Biochemist: The target is a DUF2642 domain-containing protein: MNKFKTDIEIIDWLNSLEWIEEVRVSPVEIVGKISGKTTSIDKEDFALINTYIENRYYILFDSRVICIERFNA

The starting antibody Fv, numbered sequentially along each chain, is: VH: EVQLVQSGAEVKKPGSSVKVSCKASGYTFSNYYISWVRQAPGQGLEWMGEIIPIYDSTYYAQKFQGRVTITADESTSTAYMELSSLRSEDTAVYYCARVPFSGGRALDYWGQGTLVTVSS VL: NFMLTQPHSVSESPGKTVTISCTRSSGSIGKKSLQWYQQRPGSAPTTVIYRASNRPSGVPDRFSGSIDSSSNSASLTISGLKTEDEADYYCQSSDSIAYGPVFGGGTKLTVL

Structure prediction before any mutation:
Amino acid sequence: MNKFKTDIEIIDWLNSLEWIEEVRVSPVEIVGKISGKTTSIDKEDFALINTYIENRYYILFDSRVICIERFNA
Amino acid sequence: EVQLVQSGAEVKKPGSSVKVSCKASGYTFSNYYISWVRQAPGQGLEWMGEIIPIYDSTYYAQKFQGRVTITADESTSTAYMELSSLRSEDTAVYYCARVPFSGGRALDYWGQGTLVTVSS
Amino acid sequence: NFMLTQPHSVSESPGKTVTISCTRSSGSIGKKSLQWYQQRPGSAPTTVIYRASNRPSGVPDRFSGSIDSSSNSASLTISGLKTEDEADYYCQSSDSIAYGPVFGGGTKLTVL
């Protein structure tokens, strides 16, 4: 199981997820908008996030976003 | 409103180069990337390449690698496509189009097109 | 890499329904990136369907899109055909922002 090495891999992966409805890129972070129909992120999805992204993210459920640190900030 | 306004039509001789501009307005330029697509008379759409301004990254279709150079100037919100060593089969309408980072990767807004005619 | 194959042309009468197919050569066709563009003569393409079945604002609901996984194809369906629908239609998909879009060969729709 390999962690992602590029921002492009992160963006493509977020776009593959059913619980992510929108991807946005800013100068400092990659932001996934969590689908309004998603009530929780299950343990399998957290395991994938921690494998691919490690600790380079945070989730703000009230704002419905996952924010991932860019490699090339 | 989102607009992509391209430079005007050009008539070129074989062996020369052409540089087409695409000025974006109505949105934050760095939040999207720009794709270049051409269409020869009576033919379909052919992807040439793209630029992702926030990453300073370009990707080119293999067919055009070595002949195409795509650049962007964020200060003027303008993308450029330069095609060198022109041949008669490069006669086409050249389009720029905006692409969001989101899911579908649809070309959601298109420029009006720039006719480039290559003739002796 | 993959190809998207469309019929060269289709025709149908005003008020009727037409379906334009788009078949993917390798890898599974998926709804995450499957677009349809309309191009009228002399004009730039415009999006009529994105993500297989979603309509942009301003596109009439008589335009619809679907995926058939068993035939590895997508379809654009236009009901209540109008003469203004006479155009070229292209499907498009992109598996990654790094690979660029793949376009189908285009389908000329004639409204008789």

Structural biologist: Every structure and effect on binding here comes from computational prediction, not measurement.

Biochemist: How does heavy-chain T58->A look for binding?

Structural biologist: This CDR-H2 threonine has no consistent target contact. The change looks promising: predicted binding improves. Alanine makes no lasting contact either, so the contacts don't explain the gain. This mutant becomes the parent, on which further changes build.

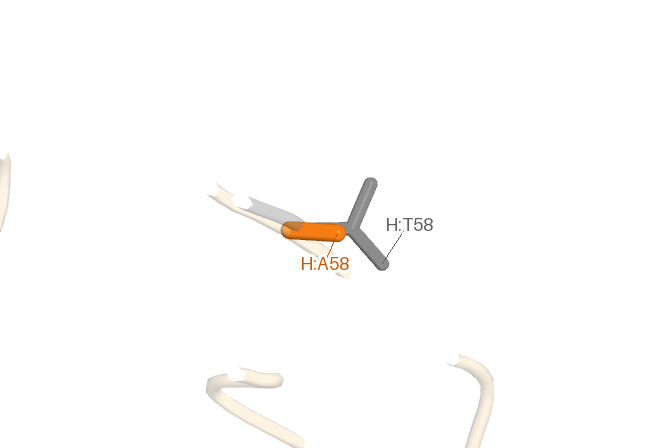
Heavy-chain T58->A, old side chain gray and new orange, with no target residue (otherwise blue) close enough to draw. Each close-up shows one of several predicted models, with close polar atoms joined by dashes; a bond that most other predictions lack is treated as absent in the text.

Biochemist: If the parent acquires light-chain I97->P, which way does binding move?

Structural biologist: In CDR-L3, I97 rests against target I8 and I11, and its backbone hydrogen-bonds to target D12. Predicted binding falls sharply, and no reliable pose emerges. Proline lacks an amide hydrogen, which probably costs that bond.

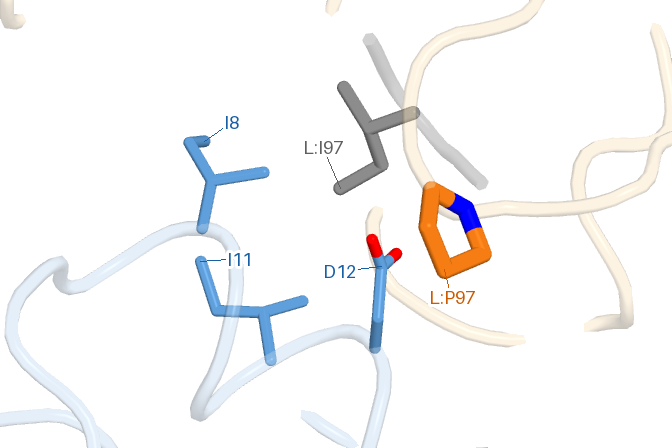
Light-chain I97->P, laid onto the parent's pose, with target I8, I11 and D12.

Biochemist: Does heavy-chain I54->D push affinity up or down?

Structural biologist: I54 lies against target V25 and S26. Modelled affinity goes far down, with no dependable placement. Burying a charge against valine is probably costly.

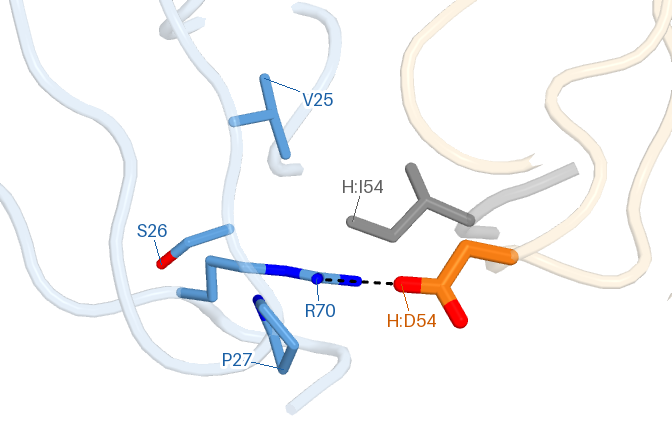
Heavy-chain I54->D with target V25, S26, P27 and R70.

Biochemist: How does heavy-chain S102->L look?

Structural biologist: This CDR-H3 serine touches target E22 and hydrogen-bonds to the backbone of target V23. Very poor: predicted binding deteriorates greatly. The pose is uncertain, but leucine lacks the hydroxyl and may be too bulky.

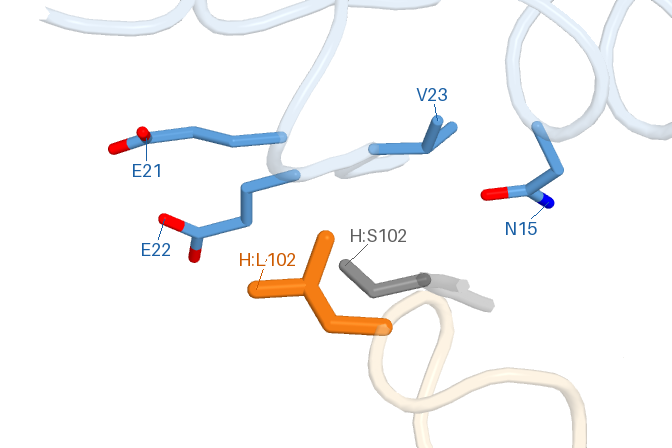
Heavy-chain S102->L, laid onto the parent's pose, with target N15, E22 and V23.

Biochemist: Where would light-chain S96->L take binding?

Structural biologist: S96 hydrogen-bonds to target D12. Binding is expected to drop steeply. Leucine merely presses against that aspartate, while heavy-chain I54 gains contact with target R70. A bulky, nonpolar neighbor probably suits the carboxylate poorly.

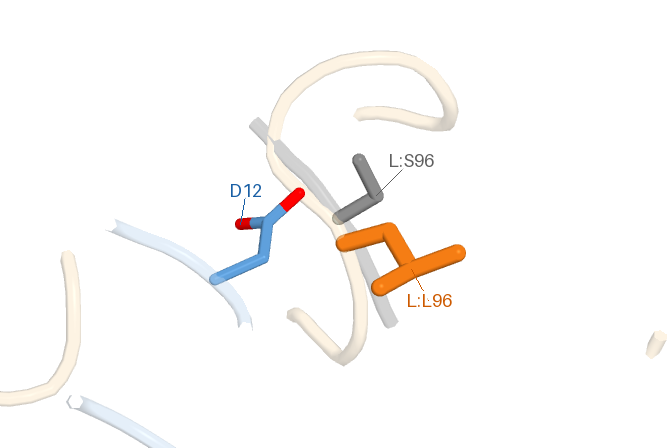
Light-chain S96->L with target D12.

Biochemist: Is affinity up or down with heavy-chain Y55->K?

Structural biologist: Y55 hydrogen-bonds to target D7 and nestles among target D7, I8, I11, V25 and R70. Far down, in the prediction, without a trustworthy pose. A positive charge may fit badly among hydrophobic residues and an arginine.

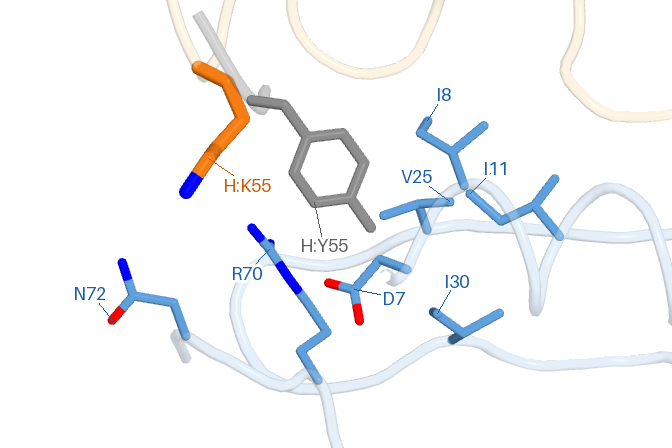
Heavy-chain Y55->K, laid onto the parent's pose, with target D7, I8, I11, V25 and R70.

Biochemist: How does heavy-chain S102->N + light-chain A98->R look?

Structural biologist: The serine contacts target E22 and V23; the alanine grazes target I8. Very poor: computed binding weakens greatly. Asparagine only brushes target N15 and V23, while arginine leans on target I8. Losing serine's hydrogen bond may matter, but this pair alone cannot assign blame.

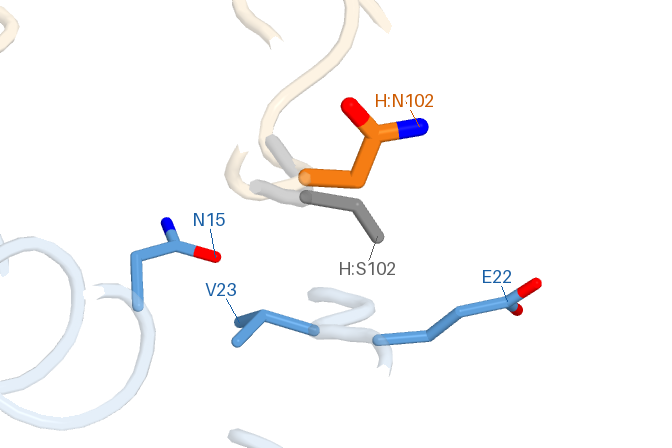
Heavy-chain S102->N from the double mutant, with target N15, E22 and V23.

Biochemist: Suppose the parent acquires light-chain I97->V. Which way does binding go?

Structural biologist: Isoleucine reaches both I8 and I11 on the target's helix. Downward, the prediction says. Valine keeps target I8 and the backbone bond to target D12 but loses target I11, suggesting that reach matters.

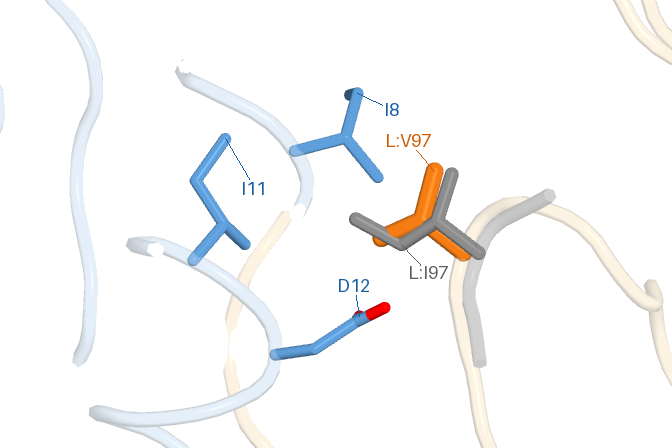
Light-chain I97->V with target I8, I11 and D12.

Biochemist: Does heavy-chain I54->M + light-chain I97->Y raise or lower affinity?

Structural biologist: The first isoleucine meets target V25 and S26, the second target I8, I11 and D12. Predicted affinity is much lower, with no convincing pose. Either replacement might fit badly; their effects cannot be separated.

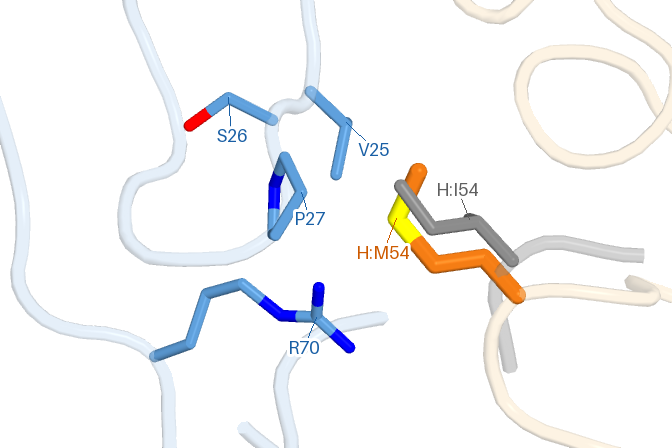
Heavy-chain I54->M from the double mutant, with target V25, S26, P27 and R70.

Biochemist: What is the outlook for heavy-chain S102->D?

Structural biologist: Serine holds the backbone of target V23, beside target E22. Poor: modelled binding deteriorates. Aspartate scarcely reaches target N15 and V23, and light-chain S96 loses its bond to target D12. Like leucine, aspartate presumably cannot replace the small hydrogen-bond donor.

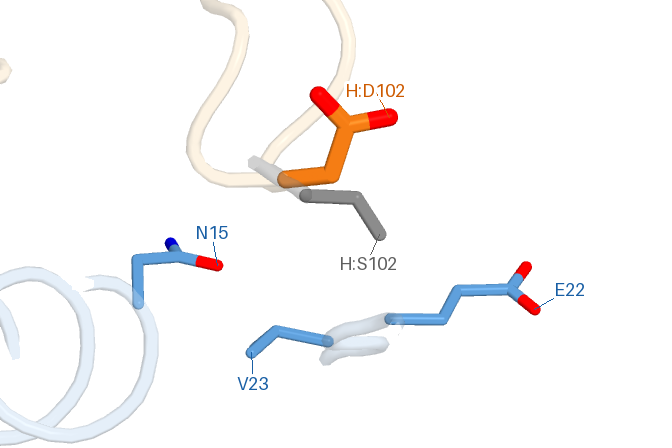
Heavy-chain S102->D with target N15, E22 and V23.

Biochemist: Where would binding move with heavy-chain I54->L + light-chain I97->T?

Structural biologist: These isoleucines cover target V25 and S26, and target I8 and I11, respectively. Downward, as modelled. Leucine retains only target V25; threonine hydrogen-bonds to target D12 but loses the hydrophobic contacts. Reduced packing at either site could be responsible.

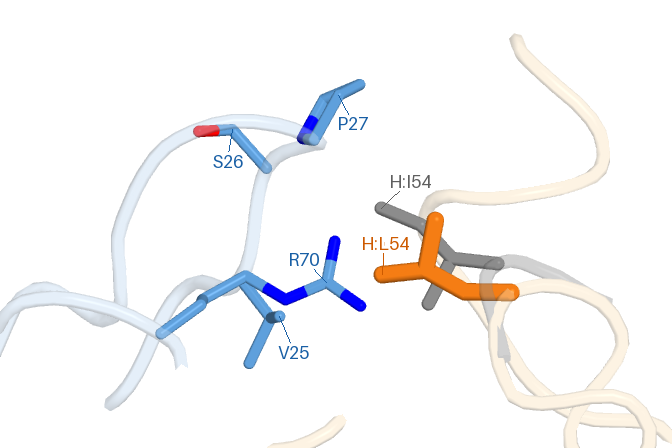
Heavy-chain I54->L from the double mutant, with target V25, S26, P27 and R70.

Biochemist: What is your view of light-chain K32->N, up or down?

Structural biologist: This CDR-L1 lysine touches target S16, bonds to the backbone of target L17 and forms a salt bridge with target E18. Predicted affinity goes down. Asparagine hydrogen-bonds only to target S16, and the pose shifts, pulling heavy-chain I54 off target V25 and S26. Lysine's length and charge probably help anchor the antibody.

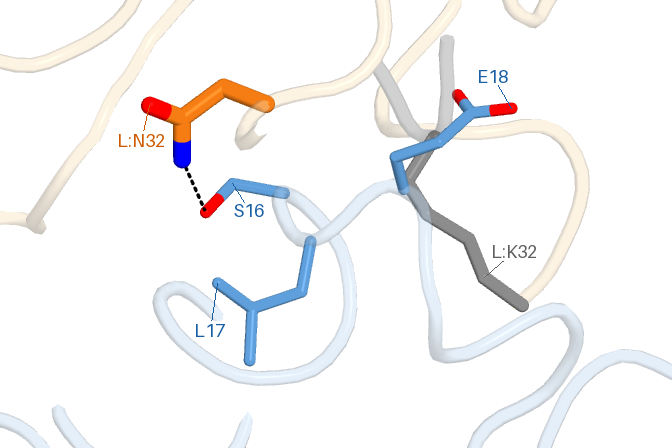
Light-chain K32->N, the parent laid onto the new pose, with target S16, L17 and E18.

Biochemist: How does heavy-chain S102->N look by itself?

Structural biologist: Again, serine touches target E22 and bonds to target V23. Very poor: expected binding falls sharply. Asparagine keeps the first contact but loses the bond. Every replacement tried is larger and fares worse, suggesting a tight spot suited to serine.

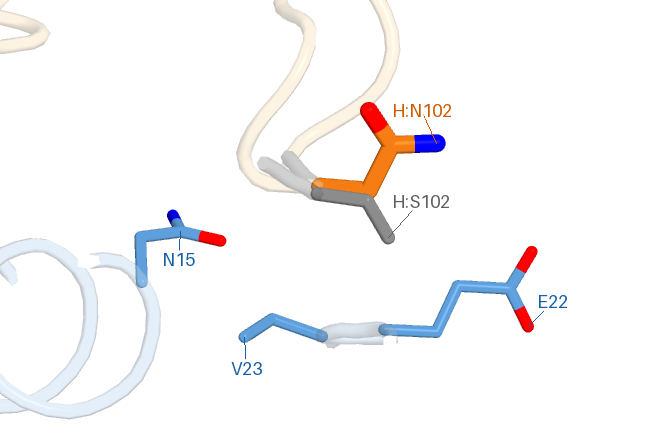
Heavy-chain S102->N with target N15, E22 and V23.

Biochemist: If the parent takes heavy-chain Y55->V, where does binding go?

Structural biologist: Tyrosine spans target D7, I8, I11, V25 and R70. Upward, by prediction, making this the new parent. Valine touches just target D7 and I8. The heavy-chain I54 backbone gains a hydrogen bond to target R70, while light-chain S96 loses its bond to target D12. A compact, uncharged residue may let the loop settle more favorably.

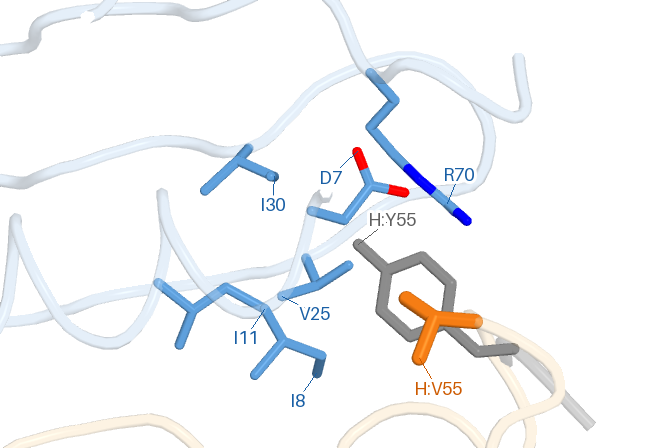
Heavy-chain Y55->V with target D7, I8, I11, V25 and R70.

Biochemist: Does heavy-chain V55->Y + light-chain S94->L push affinity up or down?

Structural biologist: Valine touches target D7 and I8; serine has no stable target contact. Predicted affinity goes up, and this becomes the parent. In a shifted pose, tyrosine contacts target D7, V25, P27, I30 and R70 and hydrogen-bonds to the backbones of target S26 and E29. Leucine only skims target D12, while heavy-chain Y33 and E50 gain contact with target I8.

Only light-chain S94->L distinguishes this mutant from the earlier tyrosine-bearing parent, so leucine appears helpful, perhaps by favoring the new pose.

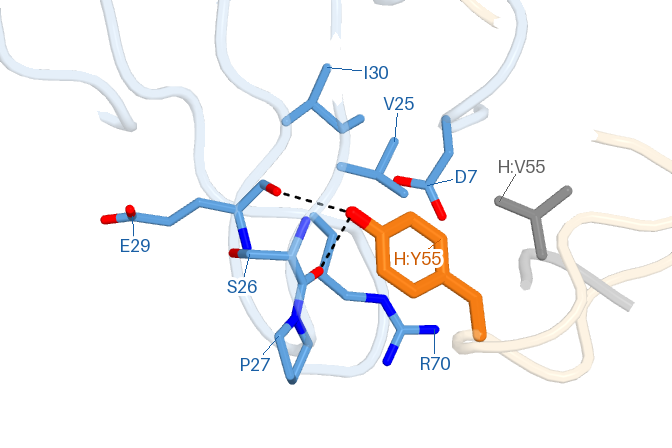
Heavy-chain V55->Y from the double mutant, with target D7, V25, S26, P27, E29, I30 and R70.

Biochemist: How does light-chain A98->G look?

Structural biologist: A98 now has no persistent target contact. Promising: predicted binding improves, and the change is kept. Glycine's backbone hydrogen-bonds to target D12, and light-chain I97 gains packing against target F4, E9 and D12. Added flexibility probably lets CDR-L3 fit the helix better.

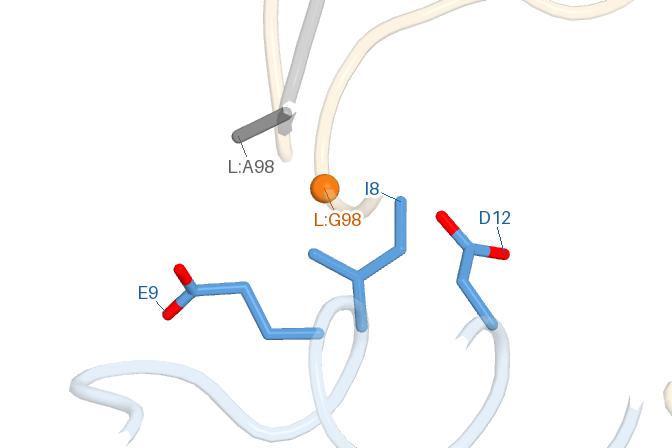
Light-chain A98->G with target I8, E9 and D12.

Biochemist: Which way would heavy-chain Y55->E move binding?

Structural biologist: Tyrosine lies among target D7, V25, P27, I30 and R70, bonding to the backbones of target S26 and E29. Downward, as computed, so the parent stays. Glutamate makes only glancing contact with target P27, R70 and N72, though heavy-chain S57 gains hydrogen bonds to the latter two. As with lysine, charge probably suits this partly hydrophobic patch poorly.

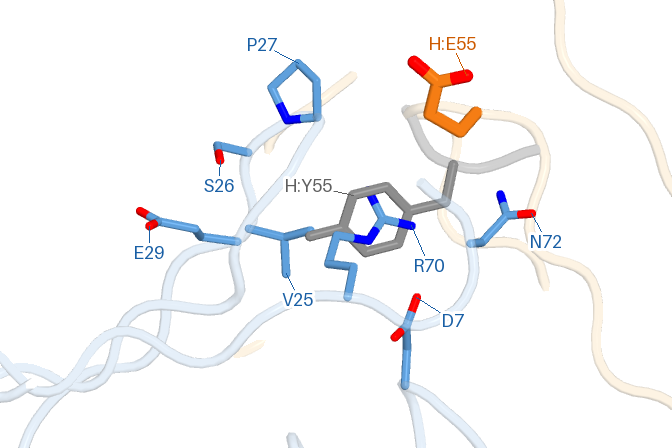
Heavy-chain Y55->E with target D7, V25, P27, R70 and N72.

Biochemist: Which design comes out best overall?

Structural biologist: The one carrying heavy-chain T58->A + light-chain S94->L + light-chain A98->G, predicted to bind far better than the start, with a confidently modelled interface: VH: EVQLVQSGAEVKKPGSSVKVSCKASGYTFSNYYISWVRQAPGQGLEWMGEIIPIYDSAYYAQKFQGRVTITADESTSTAYMELSSLRSEDTAVYYCARVPFSGGRALDYWGQGTLVTVSS VL: NFMLTQPHSVSESPGKTVTISCTRSSGSIGKKSLQWYQQRPGSAPTTVIYRASNRPSGVPDRFSGSIDSSSNSASLTISGLKTEDEADYYCQSLDSIGYGPVFGGGTKLTVL

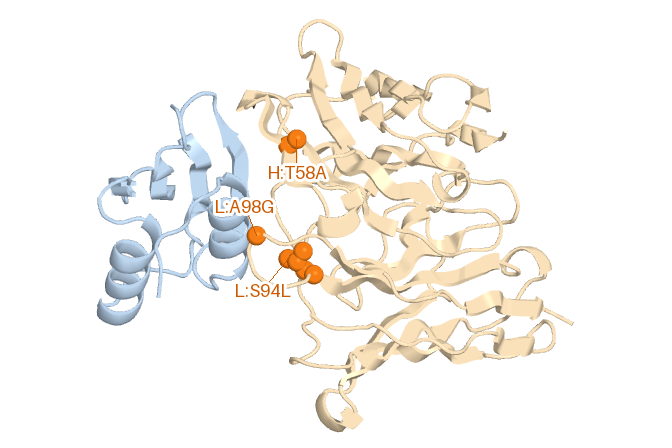
The final complex, target pale blue and binder pale orange, with side chains that differ from the start as orange spheres.

Biochemist: What does this target want from a binder?

Structural biologist: Around the target's V23 to I30 stretch, the predictions favor isoleucine at heavy-chain 54, a small hydrogen-bonding serine at heavy-chain 102, and an uncharged residue at heavy-chain 55, tyrosine in the final pose. Heavy-chain F101 and G103 add backbone bonds to target N15, though neither is varied here.

Along the target's helix, they favor isoleucine at light-chain 97, glycine at light-chain 98 to offer its backbone to target D12, and leucine nearby at light-chain 94. Light-chain K32 supplies a long, positive partner for target E18. Alanine is preferred at heavy-chain 58, for unclear reasons.

They disfavor aspartate at heavy-chain 54, charge at heavy-chain 55, larger residues at heavy-chain 102, nonpolar bulk at light-chain 96, and proline or a shorter side chain at light-chain 97.